Minibinder design against Bsr5172

The binder covers a largely helical surface of Bsr5172, a Bradyrhizobium protein, where hydrophobic and aromatic side chains are bordered by charged ones. The target sequence used here may be one domain of the protein.

Target: MKPFQRLSHGDERTVVLQLKQSDTAELFDLLKYVGEHFTECADEYLRSGEHEMRTESTNLAAIAARHWLEINHQLIFKRPSGLKLPP

Starting binder: PGKFSDRIEEVFGGLSPRERHMRLRFLFAILTRYIERFLDLDDDDDDDEELEELIEEFVEAIEEALEVFKEGGGKGSSKEIQEEFERRLRERQ

The predicted pose of the binder on its target:
């Protein structure tokens, strides 16, 4: 079996982070989209009296926002500057 | 790689919030699984292969989910979409 080829020991992190930059922006957009739409769902469920669905949607929106903040914190404070964050 | 935003609008743009809810739950389950793995990576380990594989798996899973939703054309039943997505997700495991 041919081993997985490592391109370089230290430079792979920079290369992965550069490839990840556009995917990182897409991840943030997706989390934002999910959070906004679950909030929309919760508002509609409140108006229709679907209490259980409203509670679920509110919780999911809160979780999405928490994940967004956690990833943003990891990317800003724990990972090197080789990764450029979306504006 | 395509923009998820454009794909998302194509797939979800004509759906009511309730119709979006079912699809978004499965998309969010994918997100949560990969976010937890991403946050669990050990910075001291510096294993870029693991990070690169995780990103590739994430992108492929999201693209597969969007493709299943698009093939339903917004007109497929939620059960049909859910079953097809779950089958594809299991095959990746």
């Amino acid at each position: 079996m041919k081993p997985f080829q490592r391109l370089s020991h230290g430079d792979e992190r920079t290369v992965v982070l550069q490839l990840k930059q556009s995917d990182t922006a897409e991840l943030f957009d997706l989390l934002k989209y999910v959070g906004e739409h679950f909030t929309e769902c919760a508002d509609e469920y409140l108006r229709s009296g679907e209490h259980e669905m409203r509670t679920e949607s509110t919780n999911l929106a809160a979780i999405a926002a928490r994940h967004w903040l956690e990833i943003n914190h990891q990317l800003i404070f724990k990972r090197p500057s080789g990764l450029k964050l979306p504006p | 790689p395509g923009k998820f935003s454009d794909r998302i609008e194509e797939v979800f743009g004509g759906l009511s919030p309730r119709e979006r809810h079912m699809r978004l739950r499965f998309l969010f389950a994918i997100l949560t699984r990969y976010i937890e793995r991403f946050l669990d990576l050990d910075d001291d380990d510096d294993d870029d292969e693991e990070l690169e594989e995780l990103i590739e798996e994430f992108v492929e899973a999201i693209e597969e989910a969007l493709e299943v939703f698009k093939e339903g054309g917004g007109k497929g039943s939620s059960k049909e979409i859910q079953e097809e997505f779950e089958r594809r997700l299991r095959e990746r495991q």

The binder has 93 residues. Its helix 2 runs across the target's Val34, Phe38, Leu60 and His67, helix 1 lies near the target's Glu26 and Tyr33, and helix 3 touches the target's Leu27 and Leu30. All structures and effects on binding come from a computer model, and none has been measured. Each mutant is built on and compared with the reference, the best design so far. Edits are always to the binder.

Mutant 1. Our model suggests that S5G/R20E/F28N hinders recognition of the target. No reliable pose emerges, so only the old contacts offer clues. In helix 2, Arg20 bonds to the target's His37 and Glu40, while Phe28 sits in a mostly hydrophobic target patch including Val34, Phe38 and Leu60. A reversed charge and a polar asparagine plausibly suit neither site. Ser5, in helix 1, only grazes the target. The reference stays.

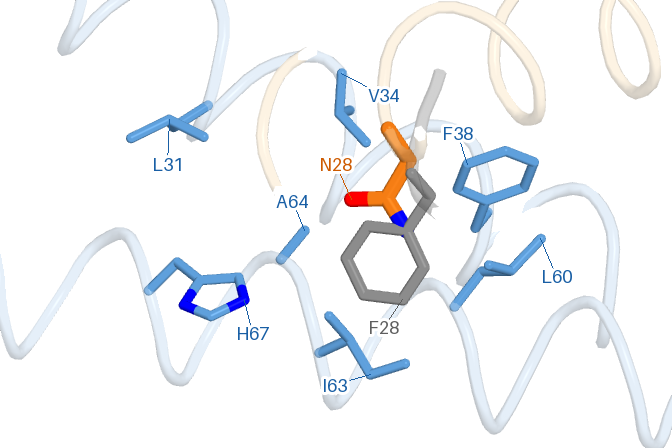
F28N near the target's Val34, Phe38, Leu60 and His67, with the old side chain gray, the new one orange and target residues blue. Here and below, any dashes link polar atoms that lie close in one sampled model; a bond that most other predictions lack is treated as absent in the text.

Mutant 2. S5R/F58Y appears to improve predicted binding greatly. Where Ser5 merely brushes the target's Asp29, the long, positive Arg5 forms salt bridges with the target's Asp29 and Glu36 and rests against its Tyr33. In helix 3, Tyr58 loses the steady contact of Phe58 with the target's Leu27. Arginine is thus the likelier contributor, though it is not tested alone. Both edits enter the reference.

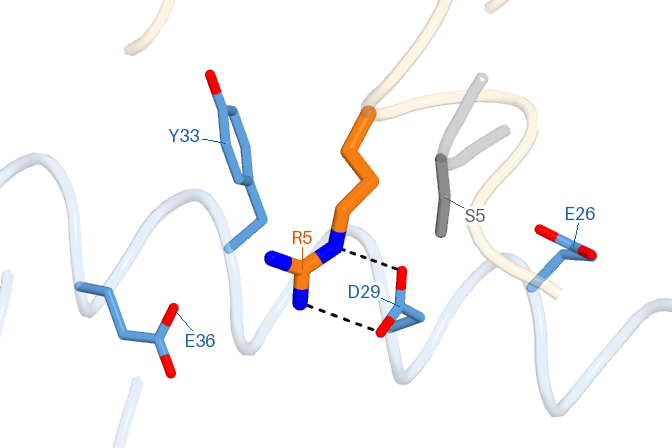
S5R with the target's Asp29, Tyr33 and Glu36.

Mutant 3. In the model, F38L/E67K appears to compromise binding. The binder's Phe38, in helix 2, leans on the target's Ile71 and Leu75, whereas the smaller leucine hardly reaches Ile71. Binder position 67 has no lasting target contact with either charge, which points to the lost hydrophobic packing as the probable cost. Neither edit is kept.

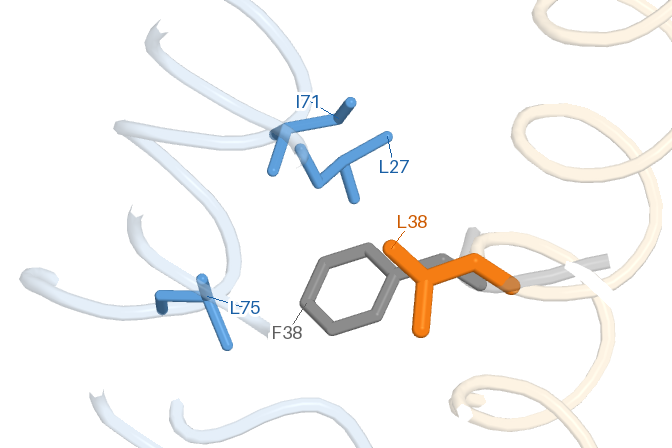
F38L with the target's Leu27, Ile71 and Leu75.

Mutant 4. R25E/F28W/L51Q likely gives a looser binder than the reference, as modelled. In helix 2, Arg25 forms a salt bridge with the target's Glu56, and Glu25 puts a negative charge beside it instead. Trp28, despite its size, loses the target's Val34, Phe38 and Leu60. Binder position 51 makes no steady contact either way. Repulsion and a poorer fit may both contribute, and the reference stands.

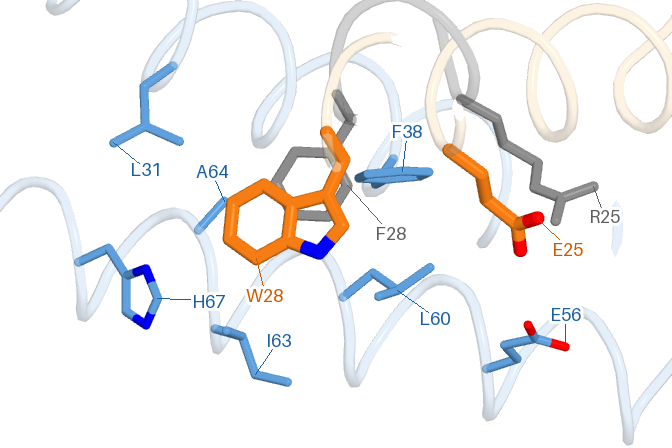
F28W and R25E with the target's Phe38, Glu56, Leu60 and His67.

Mutant 5. Our model suggests that K3E/Y34I severely hinders recognition of the target. The complex cannot be placed with confidence. In the reference, Lys3 of helix 1 lies against the target's Glu26, and Tyr34 of helix 2 against the target's Leu27. Glutamate may be repelled by this acidic edge, and isoleucine may lack the ring's reach. Both edits are dropped.

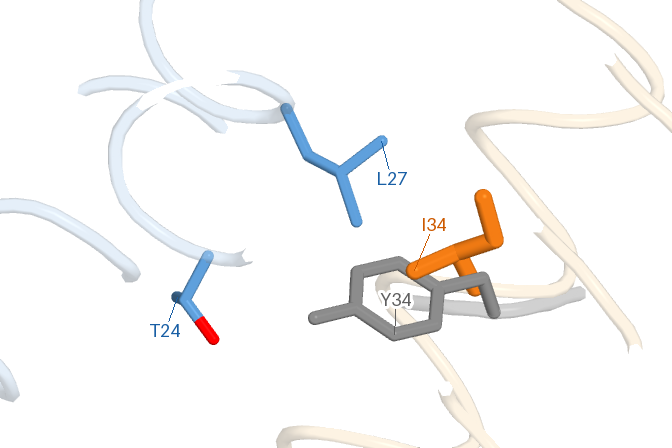
Y34I with the target's Thr24 and Leu27.

Mutant 6. I8V/I62Y appears to impair predicted binding sharply, and no dependable pose is found. The binder's Ile8 (helix 1) and Ile62 (helix 3) normally meet the target's Tyr33 and Leu30, respectively. Valine could leave a gap and tyrosine could crowd its site, but the two effects cannot be separated. The reference is unchanged.

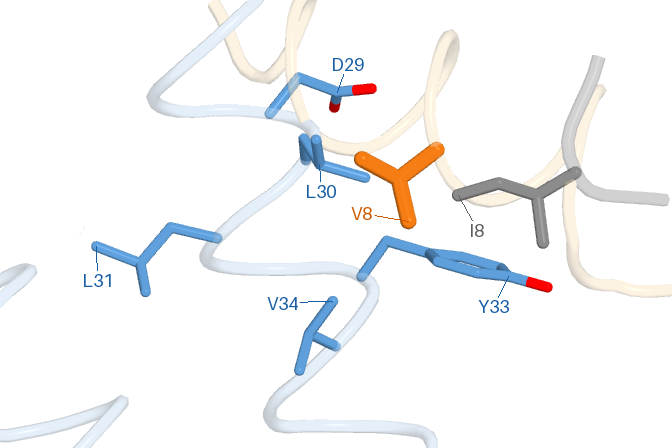
I8V, laid onto the earlier design's pose, with the target's Leu30, Tyr33 and Val34.

Mutant 7. By prediction, F4L/L24K/D47V badly compromises binding. The model settles on no clear arrangement. In the reference, Phe4 of helix 1 covers the target's Glu26 and Leu30, and Leu24 of helix 2 nestles against the target's His37 and Phe38. Burying a lysine there would probably be costly, and Leu4 offers less surface than a ring. The binder's loop residue Asp47 has no steady contact to lose. Nothing is carried forward.

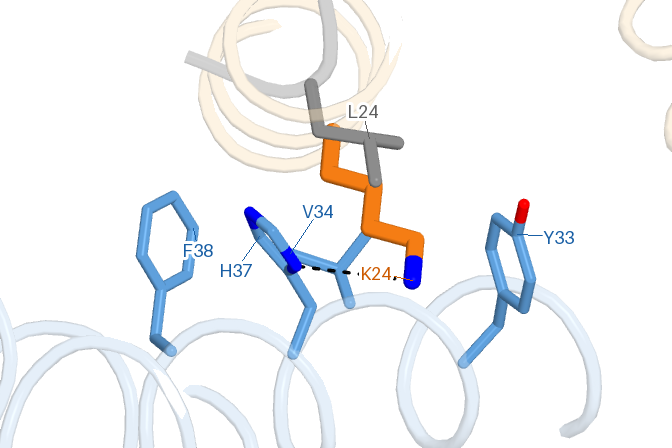
L24K with the target's Val34, His37 and Phe38.

Mutant 8. F28M/L39T/E52W is expected to bind more loosely than the reference. The binder's Met28 keeps much of the hydrophobic patch but loses the target's Leu31 and Phe38. Thr39, in helix 2, trades the target's Gln74 for Glu70, and Trp52, in helix 3, touches the target's Leu75 as well as Lys20. The pose shifts, and helix 1 loses contacts with the target's Glu26 and Glu36, which may outweigh the gains. The reference stays.

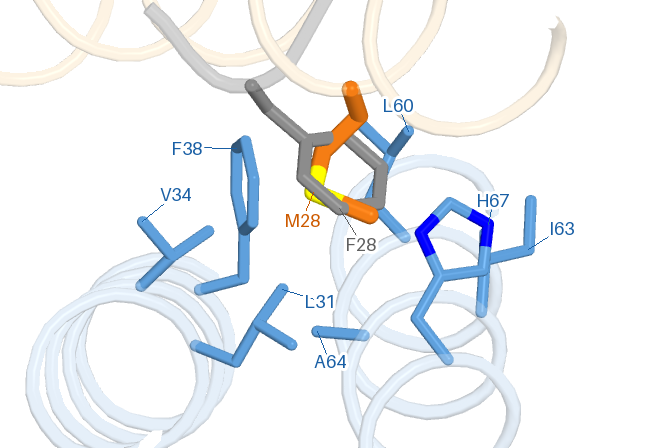
F28M with the target's Leu31, Val34, Phe38 and Leu60.

Mutant 9. Our model suggests that R18W/L39E weakens recognition of the target. Early in helix 2, Trp18 gives up the salt bridge of Arg18 with the target's Glu50, gaining a backbone hydrogen bond to the target's Tyr45 and contact with its Met53. Further along, Glu39 replaces a leucine resting on the target's Gln74 with a negative charge near the target's Glu70. Both edits plausibly worsen the charge match, and neither is kept.

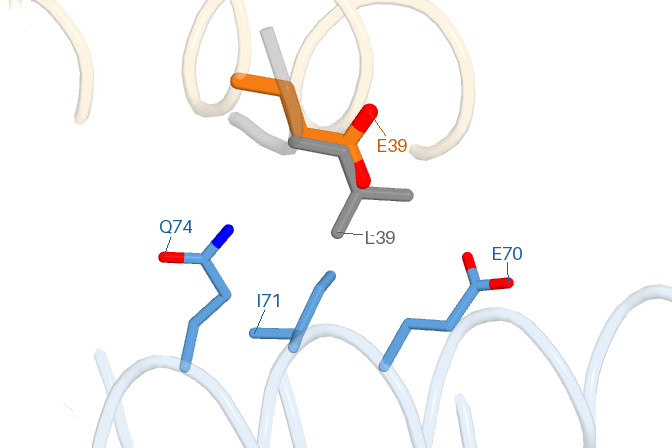
L39E with the target's Glu70, Ile71 and Gln74.

Mutant 10. F28V/D43Q appears to impair modelled binding. Of the broad patch under the binder's Phe28, the short, branched valine reaches only the target's Leu60 and Ile63. At the end of helix 2, neutral Gln43 scarcely meets the target's Lys78, which Asp43 lies against. The binder's Arg5 also loses its salt bridge with the target's Glu36. A generally thinner interface may explain the result, and the reference stands.

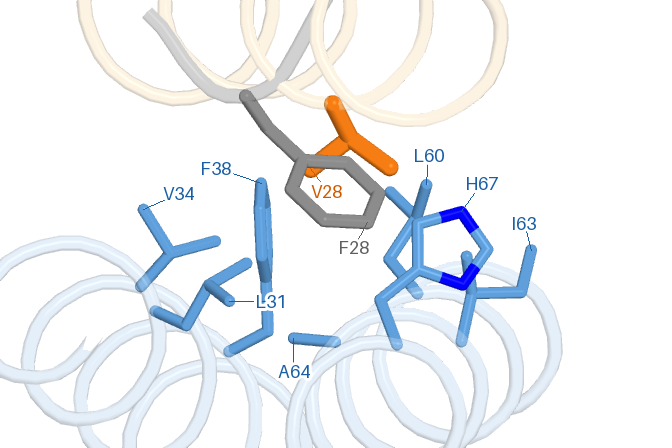
F28V with the target's Phe38, Leu60, Ile63 and Ala64.

Mutant 11. In the model, K3R/P17V appears to boost binding substantially. The binder's Arg3 keeps the lysine's contacts with the target's Glu26 and adds a salt bridge with the target's Asp23. At the start of helix 2, Pro17 touches only the target's Glu44, while Val17 also reaches its Cys41 and Tyr45. Better charge pairing and wider packing could each help. Both edits join the reference.

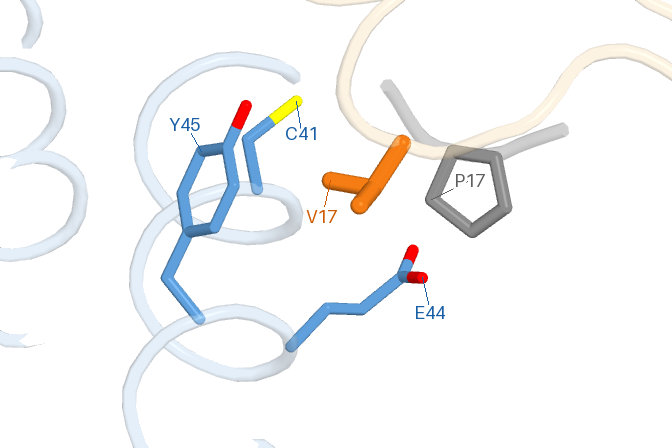
P17V with the target's Cys41, Glu44 and Tyr45.

Mutant 12. F28L/D42L/G72A likely makes a tighter binder than the reference, as modelled. The binder's Leu28 covers less than phenylalanine but retains the target's Phe38, Leu60 and Ala64. Nearby, the binder's Leu27 now meets the target's Val34, and its Thr32 hydrogen-bonds to the target's His67, so helix 2 may seat better. Leu42 only skims the target's Gln74, Leu75 and Lys78. Ala72 has no steady target contact but could stabilize helix 3. The credit cannot be divided, and all three edits enter the reference.

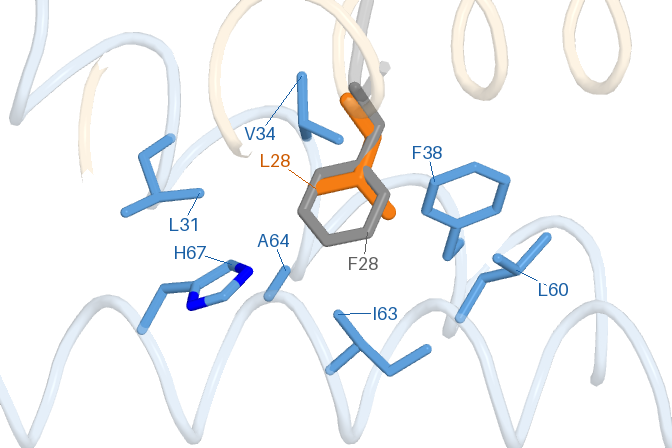
F28L with the target's Phe38, Leu60 and Ala64.

Mutant 13. Our model suggests that T32V/D48A has little effect on recognition of the target. The binder's Val32 stays against the target's His67 without threonine's hydrogen bond, while Ala48, in helix 3, picks up the target's Glu12 and Arg13. Either the hydrogen bond matters little or the new packing offsets its loss. The reference is retained.

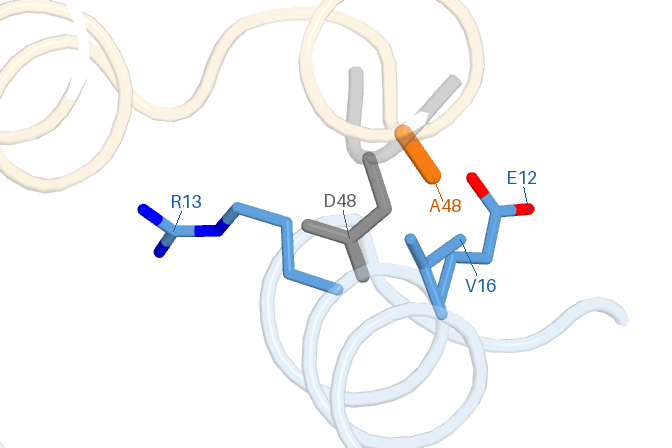
D48A with the target's Glu12, Arg13 and Val16.

Mutant 14. E9N/L39T appears to leave predicted binding about the same. In helix 1, Asn9 preserves the hydrogen bond of Glu9 with the target's Tyr33, so that bond seems not to need a charge. The binder's Thr39 keeps the target's Gln74 but loses Glu70. Its tolerance here hints that the other edits drove the decline in mutant 8. The reference stays.

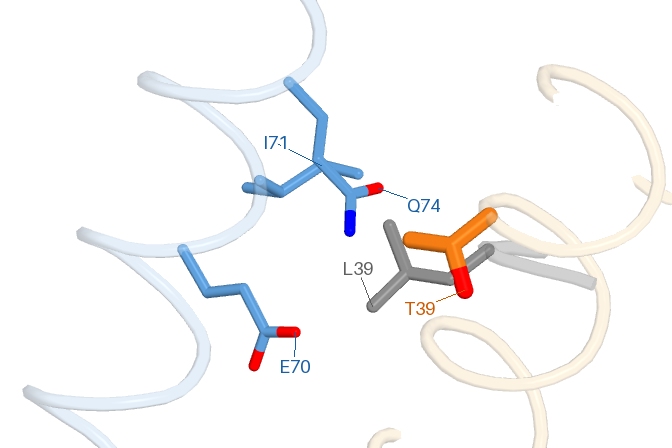
L39T with the target's Glu70, Ile71 and Gln74.

Mutant 15. By prediction, L31V/E52Q/I62V compromises binding. The binder's Val31 (helix 2) and Val62 (helix 3) still touch the target's Leu30, and Val31 its Leu31, though with less bulk. Neutral Gln52 loses the salt bridge of Glu52 with the target's Lys20, and helix 1 loses bonds to the target's Asp29 and Tyr33. These polar losses may be responsible, perhaps along with looser packing. None of the edits is kept.

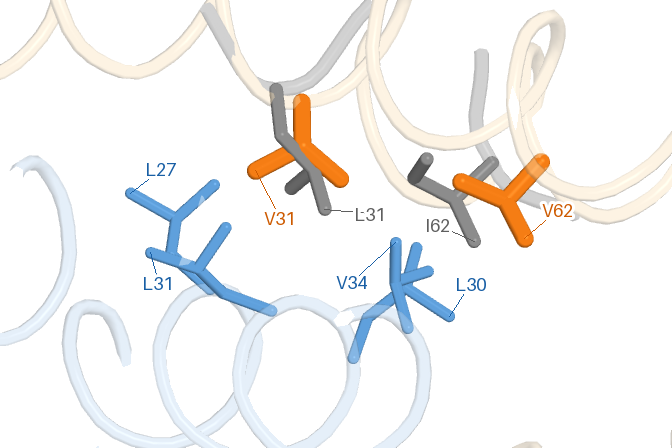
L31V and I62V with the target's Leu27, Leu30 and Leu31.

Mutant 16. D48G/L51A is expected to bind neither tighter nor looser than the reference. Neither Asp48 nor Leu51, both early in helix 3, holds a steady target contact. After the edits, Gly48 just brushes the target's Val16 and Ala51 stays clear, so trimming these side chains seems to cost little. The reference is unchanged.

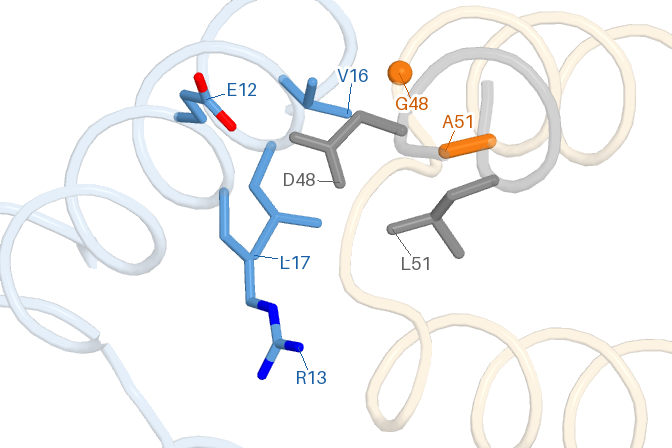
D48G and L51A with the target's Glu12, Arg13, Val16 and Leu17.

Mutant 17. Our model suggests that R3W/Y58R hinders recognition of the target. The binder's Trp3 keeps the backbone hydrogen bond to the target's Glu26 and lies against it, but removes a positive charge from this acidic edge. Arg58 brings a charge against the target's hydrophobic Leu27, which Tyr58 only grazes. Both mismatches are plausible causes, though the direct contacts show no clear loss. The reference stands.

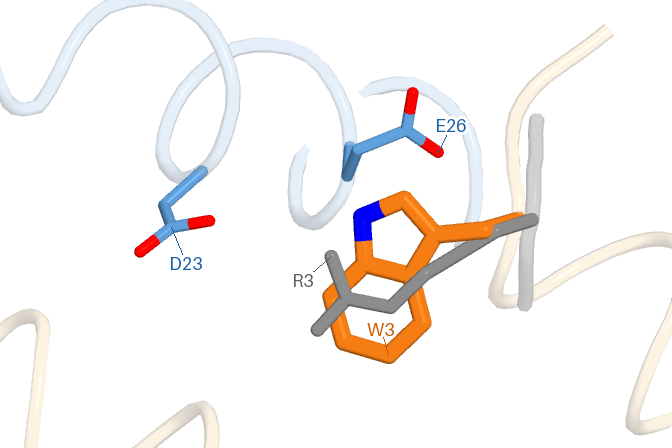
R3W with the target's Asp23 and Glu26.

The best design overall is mutant 12, carrying K3R/S5R/P17V/F28L/D42L/F58Y/G72A. It is predicted to bind far better than the starting design, with a confidently modelled interface.

Final binder: PGRFRDRIEEVFGGLSVRERHMRLRFLLAILTRYIERFLDLLDDDDDDEELEELIEEYVEAIEEALEVFKEAGGKGSSKEIQEEFERRLRERQ

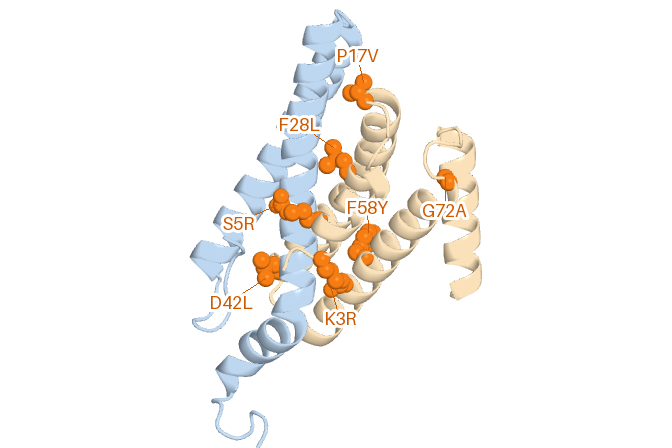
The final complex, with the target pale blue, the binder pale orange and side chains that differ from the start as orange spheres.

The predictions favor a hydrophobic center on helix 2, although every preference here is inferred from combined edits. The binder's Leu24, Leu28, Leu31 and Ile35 cover the target's Leu30, Leu31, Val34, Phe38, Leu60 and Ile71. Binder Val17 and Phe38 extend this strip, and His21, never varied, hydrogen-bonds to the target's Ser57. At binder position 28, fit seems to matter more than size: leucine and phenylalanine appear in favored designs, while asparagine, valine, methionine and tryptophan appear only in poorer ones.

Around that center, the predictions favor complementary charges. Arginines at binder positions 3 and 5 suit the target's acidic stretch from Asp23 to Glu36, although the Arg3 salt bridge does not persist in the final model. Binder arginines 18, 20 and 25 pair with the target's Glu50, Glu44 and Glu56, while binder Asp43 pairs with the target's Lys78, and Glu52 and Glu56 with its Lys20. Binder positions 9, 32, 48 and 51 tolerate the substitutions tried.

The predictions argue against acidic residues at binder positions 3, 20, 25 and 39, and against burying a charge at 24. They also favor keeping the binder's rings at 4, 34 and 38 and its isoleucines at 8 and 62.